Mutating a minibinder against the molybdopterin synthase sulfur carrier subunit

The target is the molybdopterin synthase sulfur carrier subunit from Methanobacteriales: MVNVKFLARFRDITGKRSVSIEHNGSISDLMNTLTEKYGNEFKDALFDKKGNLRDYMKIIVNGEDVESNGGLESNVENNDEVVIFQTIAGG

The starting design is an 87-residue minibinder: GLPVIRIASEDFAYIVYLSVRLFGGMSPREIIRRLFETFREYGPDHRVVIYDEGGEVVEIPLPREPSEEEYERIFRRYEEWLRRRRQ

The two are predicted to dock like this:
């Protein structure tokens, strides 16, 4: 089970503080699963029209920025905590 | 009217906390200002409402920048949240 925590806008979009998801695969696959589950509003908040993660969006796995730790194609492990939130743009 | 994005004060405080850790060398006050700059420059036009158990802390109809008083209200909530987290 992977634990996904929703902050701010994402809590509003999903109506939930967090969700536990049975998942086997990458962070990218998990994001696709979430967009299927929560629909276009969730997808559009996270990704631009070209399908890229928006510059100001961050994904943290077990307290570590995913970009610093293998990128979106790295796998999620059982009992991992994933936090999705909007922060400052910076490149 | 504009879509409303409602943010619990504790969520916003946690975002500030995480952002300070991600973007070394920036103070919490600077992070808060940059968050609203980013909302203004890259987000859709919308109203941002930050609230707590006592009600509305601020309501910011982007692209309007928060006033100094509004920034101070947000910062005080972050300080209170941080104090509780350390206990």
């Amino acid at each position: 089970m992977v634990n996904v925590k929703f902050l701010a806008r994402f809590r509003d979009i999903t109506g939930k503080r967090s969700v536990s998801i049975e998942h086997n695969g990458s962070i990218s696959d998990l994001m696709n699963t979430l967009t299927e589950k929560y629909g276009n509003e969730f997808k559009d908040a996270l990704f631009d029209k070209k399908g890229n993660l928006r510059d100001y969006m961050k994904i943290i796995v077990n307290g570590e920025d995913v970009e610093s730790n293998g990128g979106l194609e790295s796998n999620v492990e059982n009992n991992d905590e994933v936090v999705i939130f909007q922060t400052i743009a910076g490149g | 009217g504009l879509p409303v994005i409602r943010i619990a004060s504790e969520d916003f405080a946690y975002i500030v906390y995480l952002s300070v850790r991600l973007f070394g060398g920036m103070s919490p006050r600077e992070i808060i200002r940059r968050l609203f700059e980013t909302f203004r420059e890259y987000g859709p036009d919308h109203r941002v409402v930050i609230y707590d158990e006592g009600g509305e802390v601020v309501e910011i109809p982007l692209p309007r920048e928060p006033s100094e008083e509004e920034y101070e209200r947000i910062f005080r909530r972050y300080e209170e949240w941080l104090r509780r987290r350390r206990q």

The site combines a hydrophobic patch on the target's strands, around L7, I60 and F85, with its tail, Q86 to A89. The binder's first helix covers the patch, while the following loop and second helix meet the tail. All structures and binding outcomes here come from computation, and none is measured. Each design is made from, and compared with, the best so far, called the working design.

Problem: Is L to K at position 22, together with F to Q at position 39, likely to hurt the interaction?

Solution: Yes, it likely hurts a great deal. Binder L22, in the first helix, lies against target K58, I60, D65 and F85, and F39, in the second, meets target Q86. With both made polar, the binder cannot be placed reliably. Lost hydrophobic contact is a plausible cause, but neither mutation is tested alone.

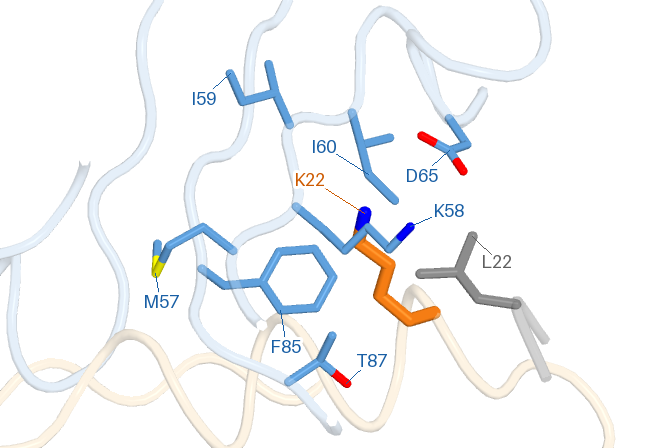
L to K at position 22, overlaid on the earlier pose, with the old side chain gray, the new one orange and target residues, including K58, I60 and F85, blue. Only one of the repeated predictions is pictured each time, with dashes for its possible hydrogen bonds; a bond that most other predictions lack is treated as absent in the text.

Problem: What's the binding outcome of D to W at position 11 with M to Q at position 26?

Solution: A large predicted reduction. Binder D11, in the first helix, touches target L7 and forms a salt bridge with target R11, while loop residue M26 covers target I88. The variant has no dependable docking arrangement. Losing the charge, adding a bulky ring or making the loop more polar could each contribute.

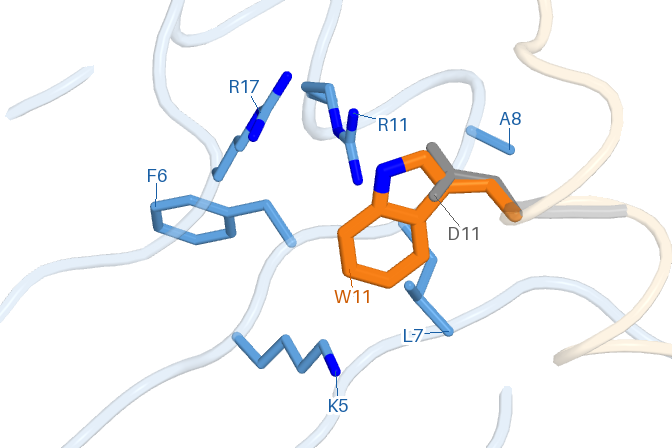
D to W at position 11, overlaid on the earlier pose near target L7, A8 and R11.

Problem: Choose one label for L to F at position 18: beneficial, detrimental, or neutral.

Solution: Strongly detrimental, by prediction. Binder L18 reaches from the first helix to target F85, and with phenylalanine the complex becomes uncertain. Both side chains are hydrophobic, so the larger, rigid ring may simply fit badly.

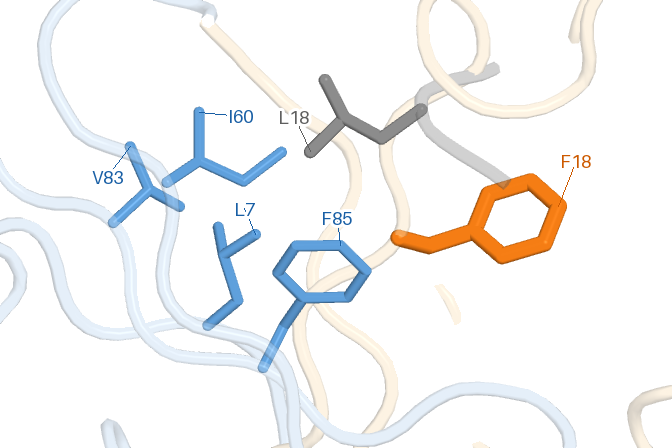
L to F at position 18, overlaid on the earlier pose near target L7, V83 and F85.

Problem: Could you tell me whether R to F at position 6 is likely to hurt the interaction?

Solution: Yes, severe harm is expected. Binder R6, on the first strand, only grazes target A8 and D12, yet phenylalanine leaves no trustworthy binding mode. Such faint contacts do not explain the loss.

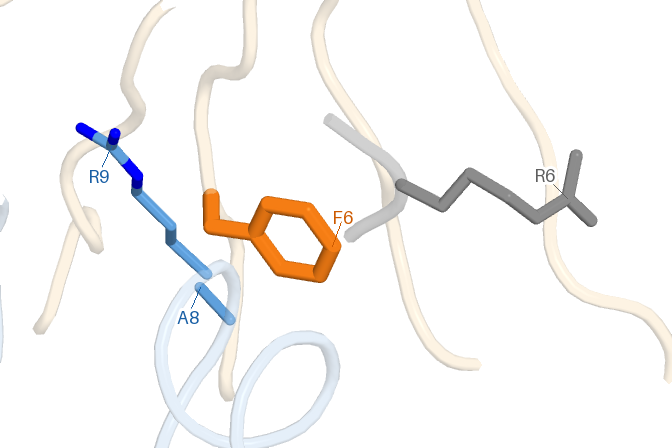
R to F at position 6, overlaid on the earlier pose near target A8 and R9.

Problem: What's the binding outcome of L to N at position 35?

Solution: A predicted reduction. Binder L35, in the second helix, rests against target T87 and I88. With asparagine the binder's placement is unsure, perhaps because a polar amide makes a poor partner for the target's isoleucine.

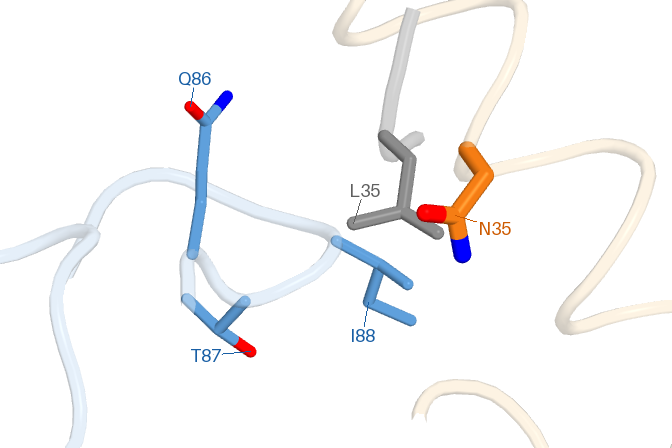
L to N at position 35, with target Q86, T87 and I88.

Problem: Is F to S at position 23 beneficial, detrimental, or neutral?

Solution: Detrimental, by a wide computed margin. Binder F23 lays its ring against target T87 and I88 from the loop after the first helix. Serine yields no convincing complex, probably because it is too small and polar to cover that surface.

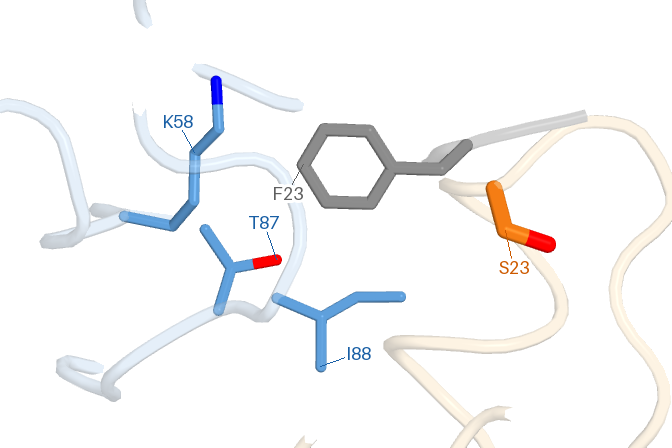
F to S at position 23, with target K58, T87 and I88.

Problem: Would I to V at position 5, with Y to F at position 42, hurt the interaction?

Solution: Yes, it likely hurts badly. Binder I5, on the first strand, contacts target R9, and Y42, in the second helix, brushes target Y56. Only a methylene and a hydroxyl are removed, yet the docking becomes unreliable. The contacts do not show which loss matters.

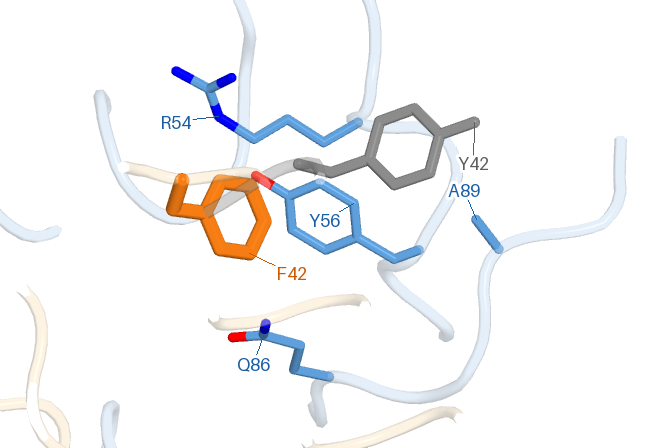
Y to F at position 42, overlaid on the earlier pose near target Y56, Q86 and A89.

Problem: What's the binding outcome of F to Y at position 23?

Solution: A predicted improvement, and this becomes the working design. Binder Y23 keeps the ring against target T87 and I88, consistent with a need for the bulk that serine lacks. Elsewhere, binder E10 gains a salt bridge to target R11. That may help, though its link to the added hydroxyl is unclear.

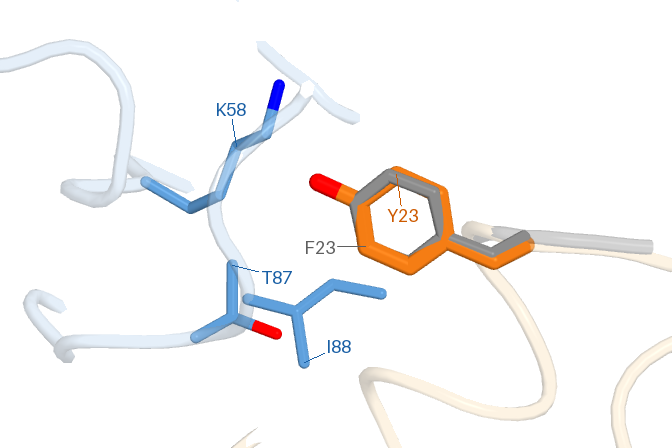
F to Y at position 23, with target K58, T87 and I88.

Problem: Choose one label for Y to E at position 14: beneficial, detrimental, or neutral.

Solution: Beneficial, as modelled, and the mutation is carried forward. Binder Y14, in the first helix, leans on target L7. Glutamate preserves that contact and adds a salt bridge to target K5, which suggests that an acid suits this positively charged rim of the patch. Meanwhile, binder Y42 trades contact with target Y56 and A89 for a hydrogen bond to target Q86, and binder T38 loses touch with target I88.

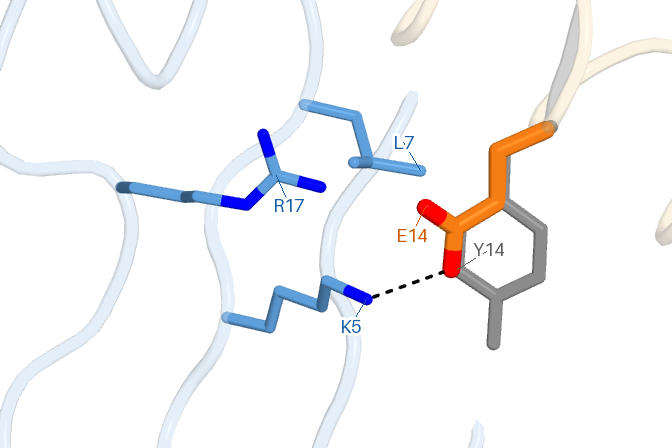
Y to E at position 14, with target K5, L7 and R17.

Problem: Is I to L at position 7 likely to hurt the interaction?

Solution: No, it probably stays about the same, and the working design keeps I7. Either side chain reaches target A8 from the first strand, as their similar size and chemistry would suggest. Binder T38 and Y42 regain the contacts just lost, while the Y42 hydrogen bond to target Q86 disappears.

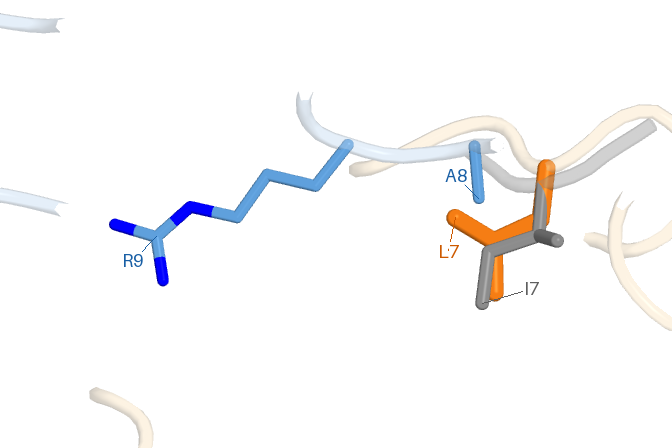
I to L at position 7, with target A8 and R9.

Problem: What's the binding outcome of L to I at position 18?

Solution: A large predicted reduction. Binder L18 sits against target F85, whereas isoleucine gives no settled arrangement. Isoleucine is the same size but branches closer to the backbone. Taken with phenylalanine, this implies that shape matters here beyond hydrophobicity.

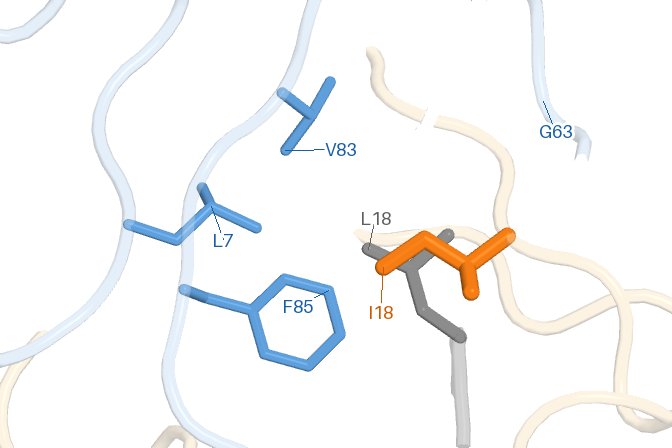
L to I at position 18, with target L7, V83 and F85.

Problem: Is I to A at position 7, with Y to I at position 23, beneficial, detrimental, or neutral?

Solution: Highly detrimental in the prediction, with no credible docking. Alanine shortens the binder side chain that meets target A8, and isoleucine removes the ring against target T87 and I88. This fits an aromatic preference at position 23, but either mutation could be responsible.

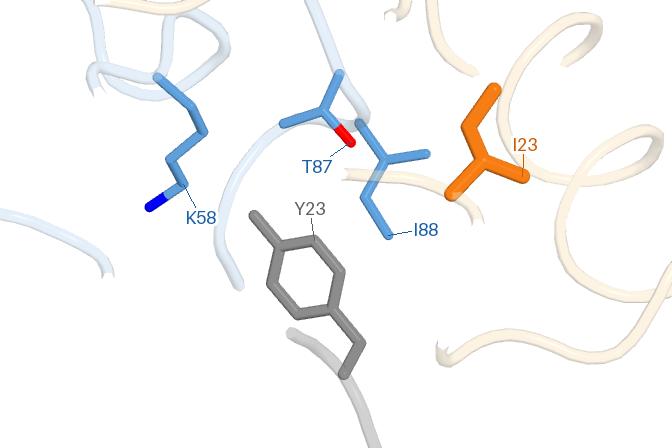
Y to I at position 23, overlaid on the earlier pose near target K58, T87 and I88.

Problem: Could you let me know whether I to H at position 15 is likely to hurt the interaction?

Solution: Yes, it likely does great harm. Binder I15, in the first helix, nestles against target L7 and F85. With histidine the interface cannot be modelled with confidence, presumably because a polar ring is costly to bury between these hydrophobic residues.

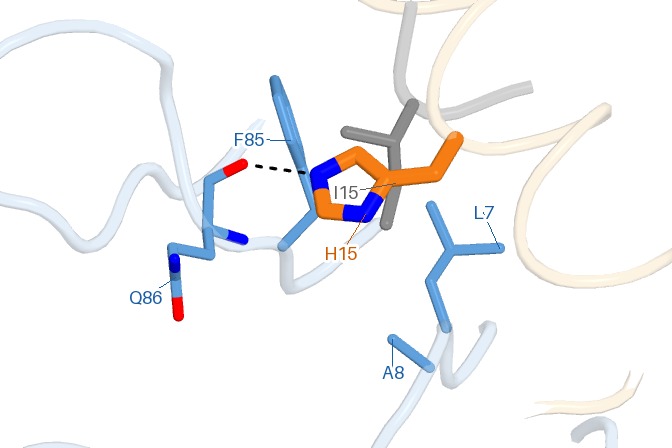
I to H at position 15, with target L7, A8 and F85.

Problem: What's the binding outcome of F to Y at position 39?

Solution: A computed improvement, and the mutation joins the working design. Binder F39 presses against target Q86, while tyrosine touches it only lightly and finds no new target partner. The contacts leave this gain unexplained.

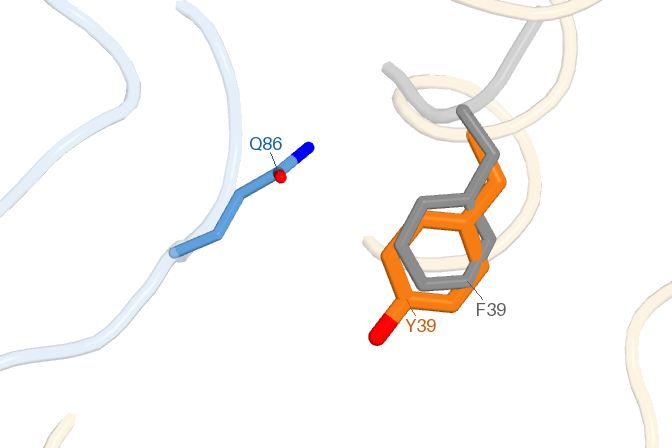
F to Y at position 39, with target Q86.

Problem: Choose one label for R to H at position 6: beneficial, detrimental, or neutral.

Solution: Detrimental, by prediction. Binder R6 has no persistent target contact in the working design, and histidine merely skims target A8 and D12. Since phenylalanine also does poorly, arginine may act indirectly, perhaps through the binder's fold or charge.

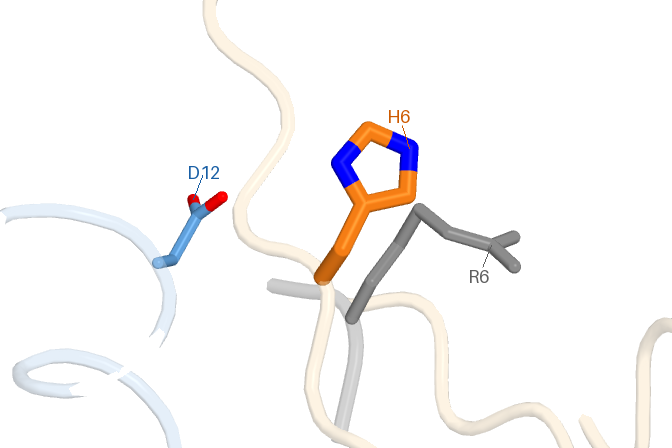
R to H at position 6, with target D12.

Problem: Would L to E at position 18, with I to M at position 31, hurt the interaction?

Solution: Yes, it likely hurts. Binder E18 still meets target F85, and M31, in the second helix, contacts target I88 more fully than isoleucine does. Binder R21 and Y23 gain hydrogen bonds to the target backbone at G63 and I88, respectively, while binder L22 loses target D65. Placing a charge on the hydrophobic patch may outweigh the gains, though the two mutations are not separated.

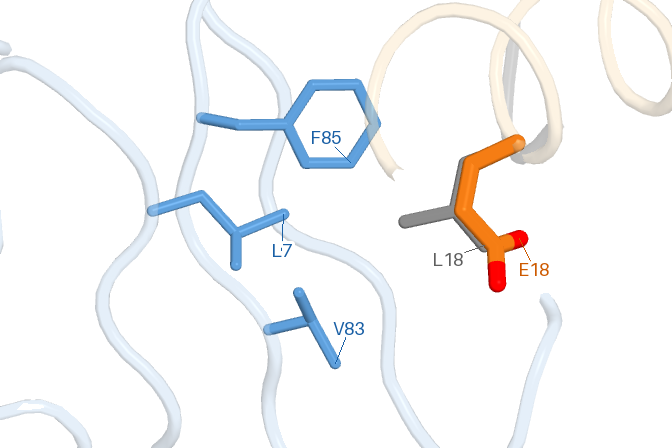
L to E at position 18, with target L7, V83 and F85.

Problem: What's the binding outcome of L to P at position 2 with Y to T at position 42?

Solution: A predicted improvement, and both mutations are kept. Binder position 2, in a loop, has no lasting target contact with either residue. Binder Y42 at this stage lies against target Y56 and A89, while the smaller threonine keeps the Y56 contact and hydrogen bonds to target Q86. That bond may help, but the gain can only be assigned to the pair.

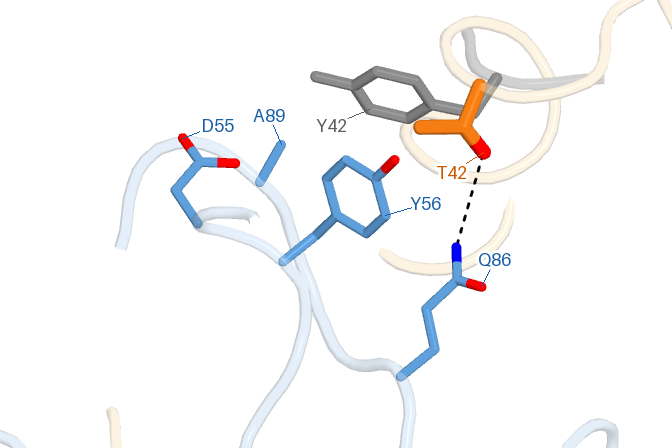
Y to T at position 42, with target Y56, Q86 and A89.

Problem: Is E to D at position 14, with L to W at position 22, beneficial, detrimental, or neutral?

Solution: Strongly detrimental, as modelled. Binder E14 now forms salt bridges with target K5 and R17; the shorter aspartate keeps K5 and the contact with target L7 but loses R17. Tryptophan at position 22 retains target I60 and meets D65, but gives up K58 and F85. Binder D11 also loses target R17, and binder Y23 loses target T87. Shorter reach and excess bulk are both plausible causes.

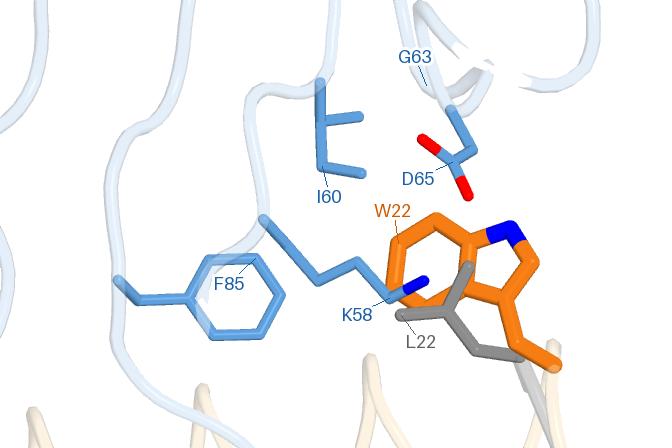
L to W at position 22, with target K58, I60, D65 and F85.

Problem: Is S to N at position 19 likely to hurt the interaction?

Solution: Yes, a large loss is expected. Binder S19, in the first helix, hydrogen bonds to target T87. Asparagine keeps that bond and adds others to the target backbone at Q86 and I88, and binder D11, Y23 and I31 gain contacts too. However, binder L22 parts from target K58 and I60, and D11 loses its salt bridge to target R17. The larger side chain may shift the helix, at a cost that extra hydrogen bonds do not repay.

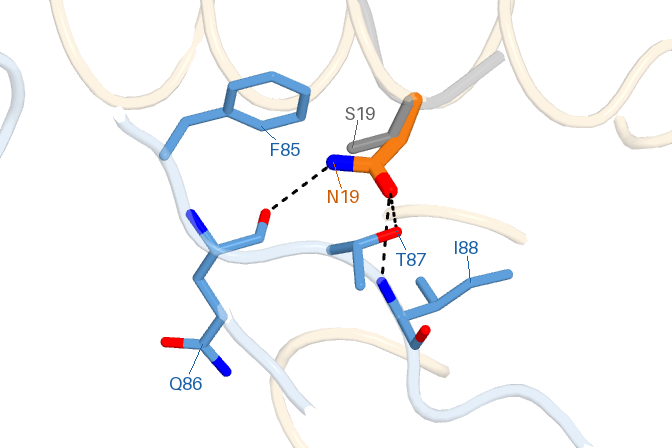
S to N at position 19, with target Q86, T87 and I88.

The best design overall is the last working design: GPPVIRIASEDFAEIVYLSVRLYGGMSPREIIRRLFETYRETGPDHRVVIYDEGGEVVEIPLPREPSEEEYERIFRRYEEWLRRRRQ

It carries L to P at position 2, Y to E at position 14, F to Y at positions 23 and 39, and Y to T at position 42. Its predicted binding is far better than that of the start, and its interface is modelled with confidence.

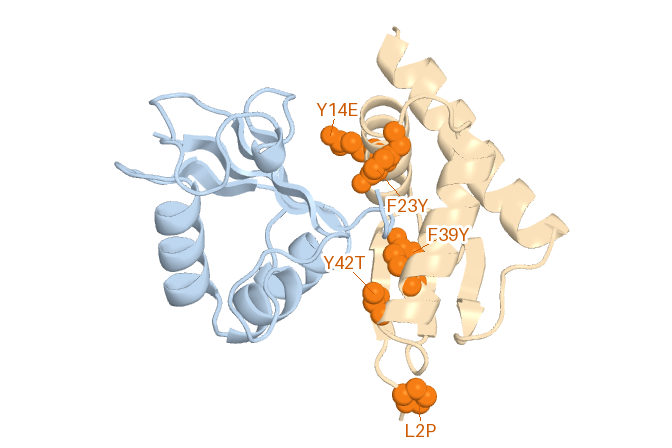
The whole final complex, with the target pale blue, the binder pale orange and side chains that differ from the start as orange spheres.

The predictions favor closely fitting aliphatic side chains over the target's hydrophobic patch: binder I15 against L7 and F85, L18 against F85, and L22 against K58, I60 and F85. At the rim they favor acids, with binder E10, D11 and E14 facing the target's basic K5, R11 and R17. Support is most direct for I15, L18 and E14, since D11 and L22 change only alongside other mutations and E10 is never varied.

Along the target's tail, the predictions favor a small hydrogen-bonding serine at binder position 19, tyrosine at 23 and leucine at 35 around target T87 and I88, and tyrosine at 39 beside target Q86. Binder T42 is favored in combination with P2. Position 7 accepts isoleucine or leucine, and binder R6 is worth keeping despite its lack of steady contact.

They argue against polar replacements at the hydrophobic contacts, a different shape at position 18, loss of the ring at 23 and asparagine at 19, even when the change brings new hydrogen bonds.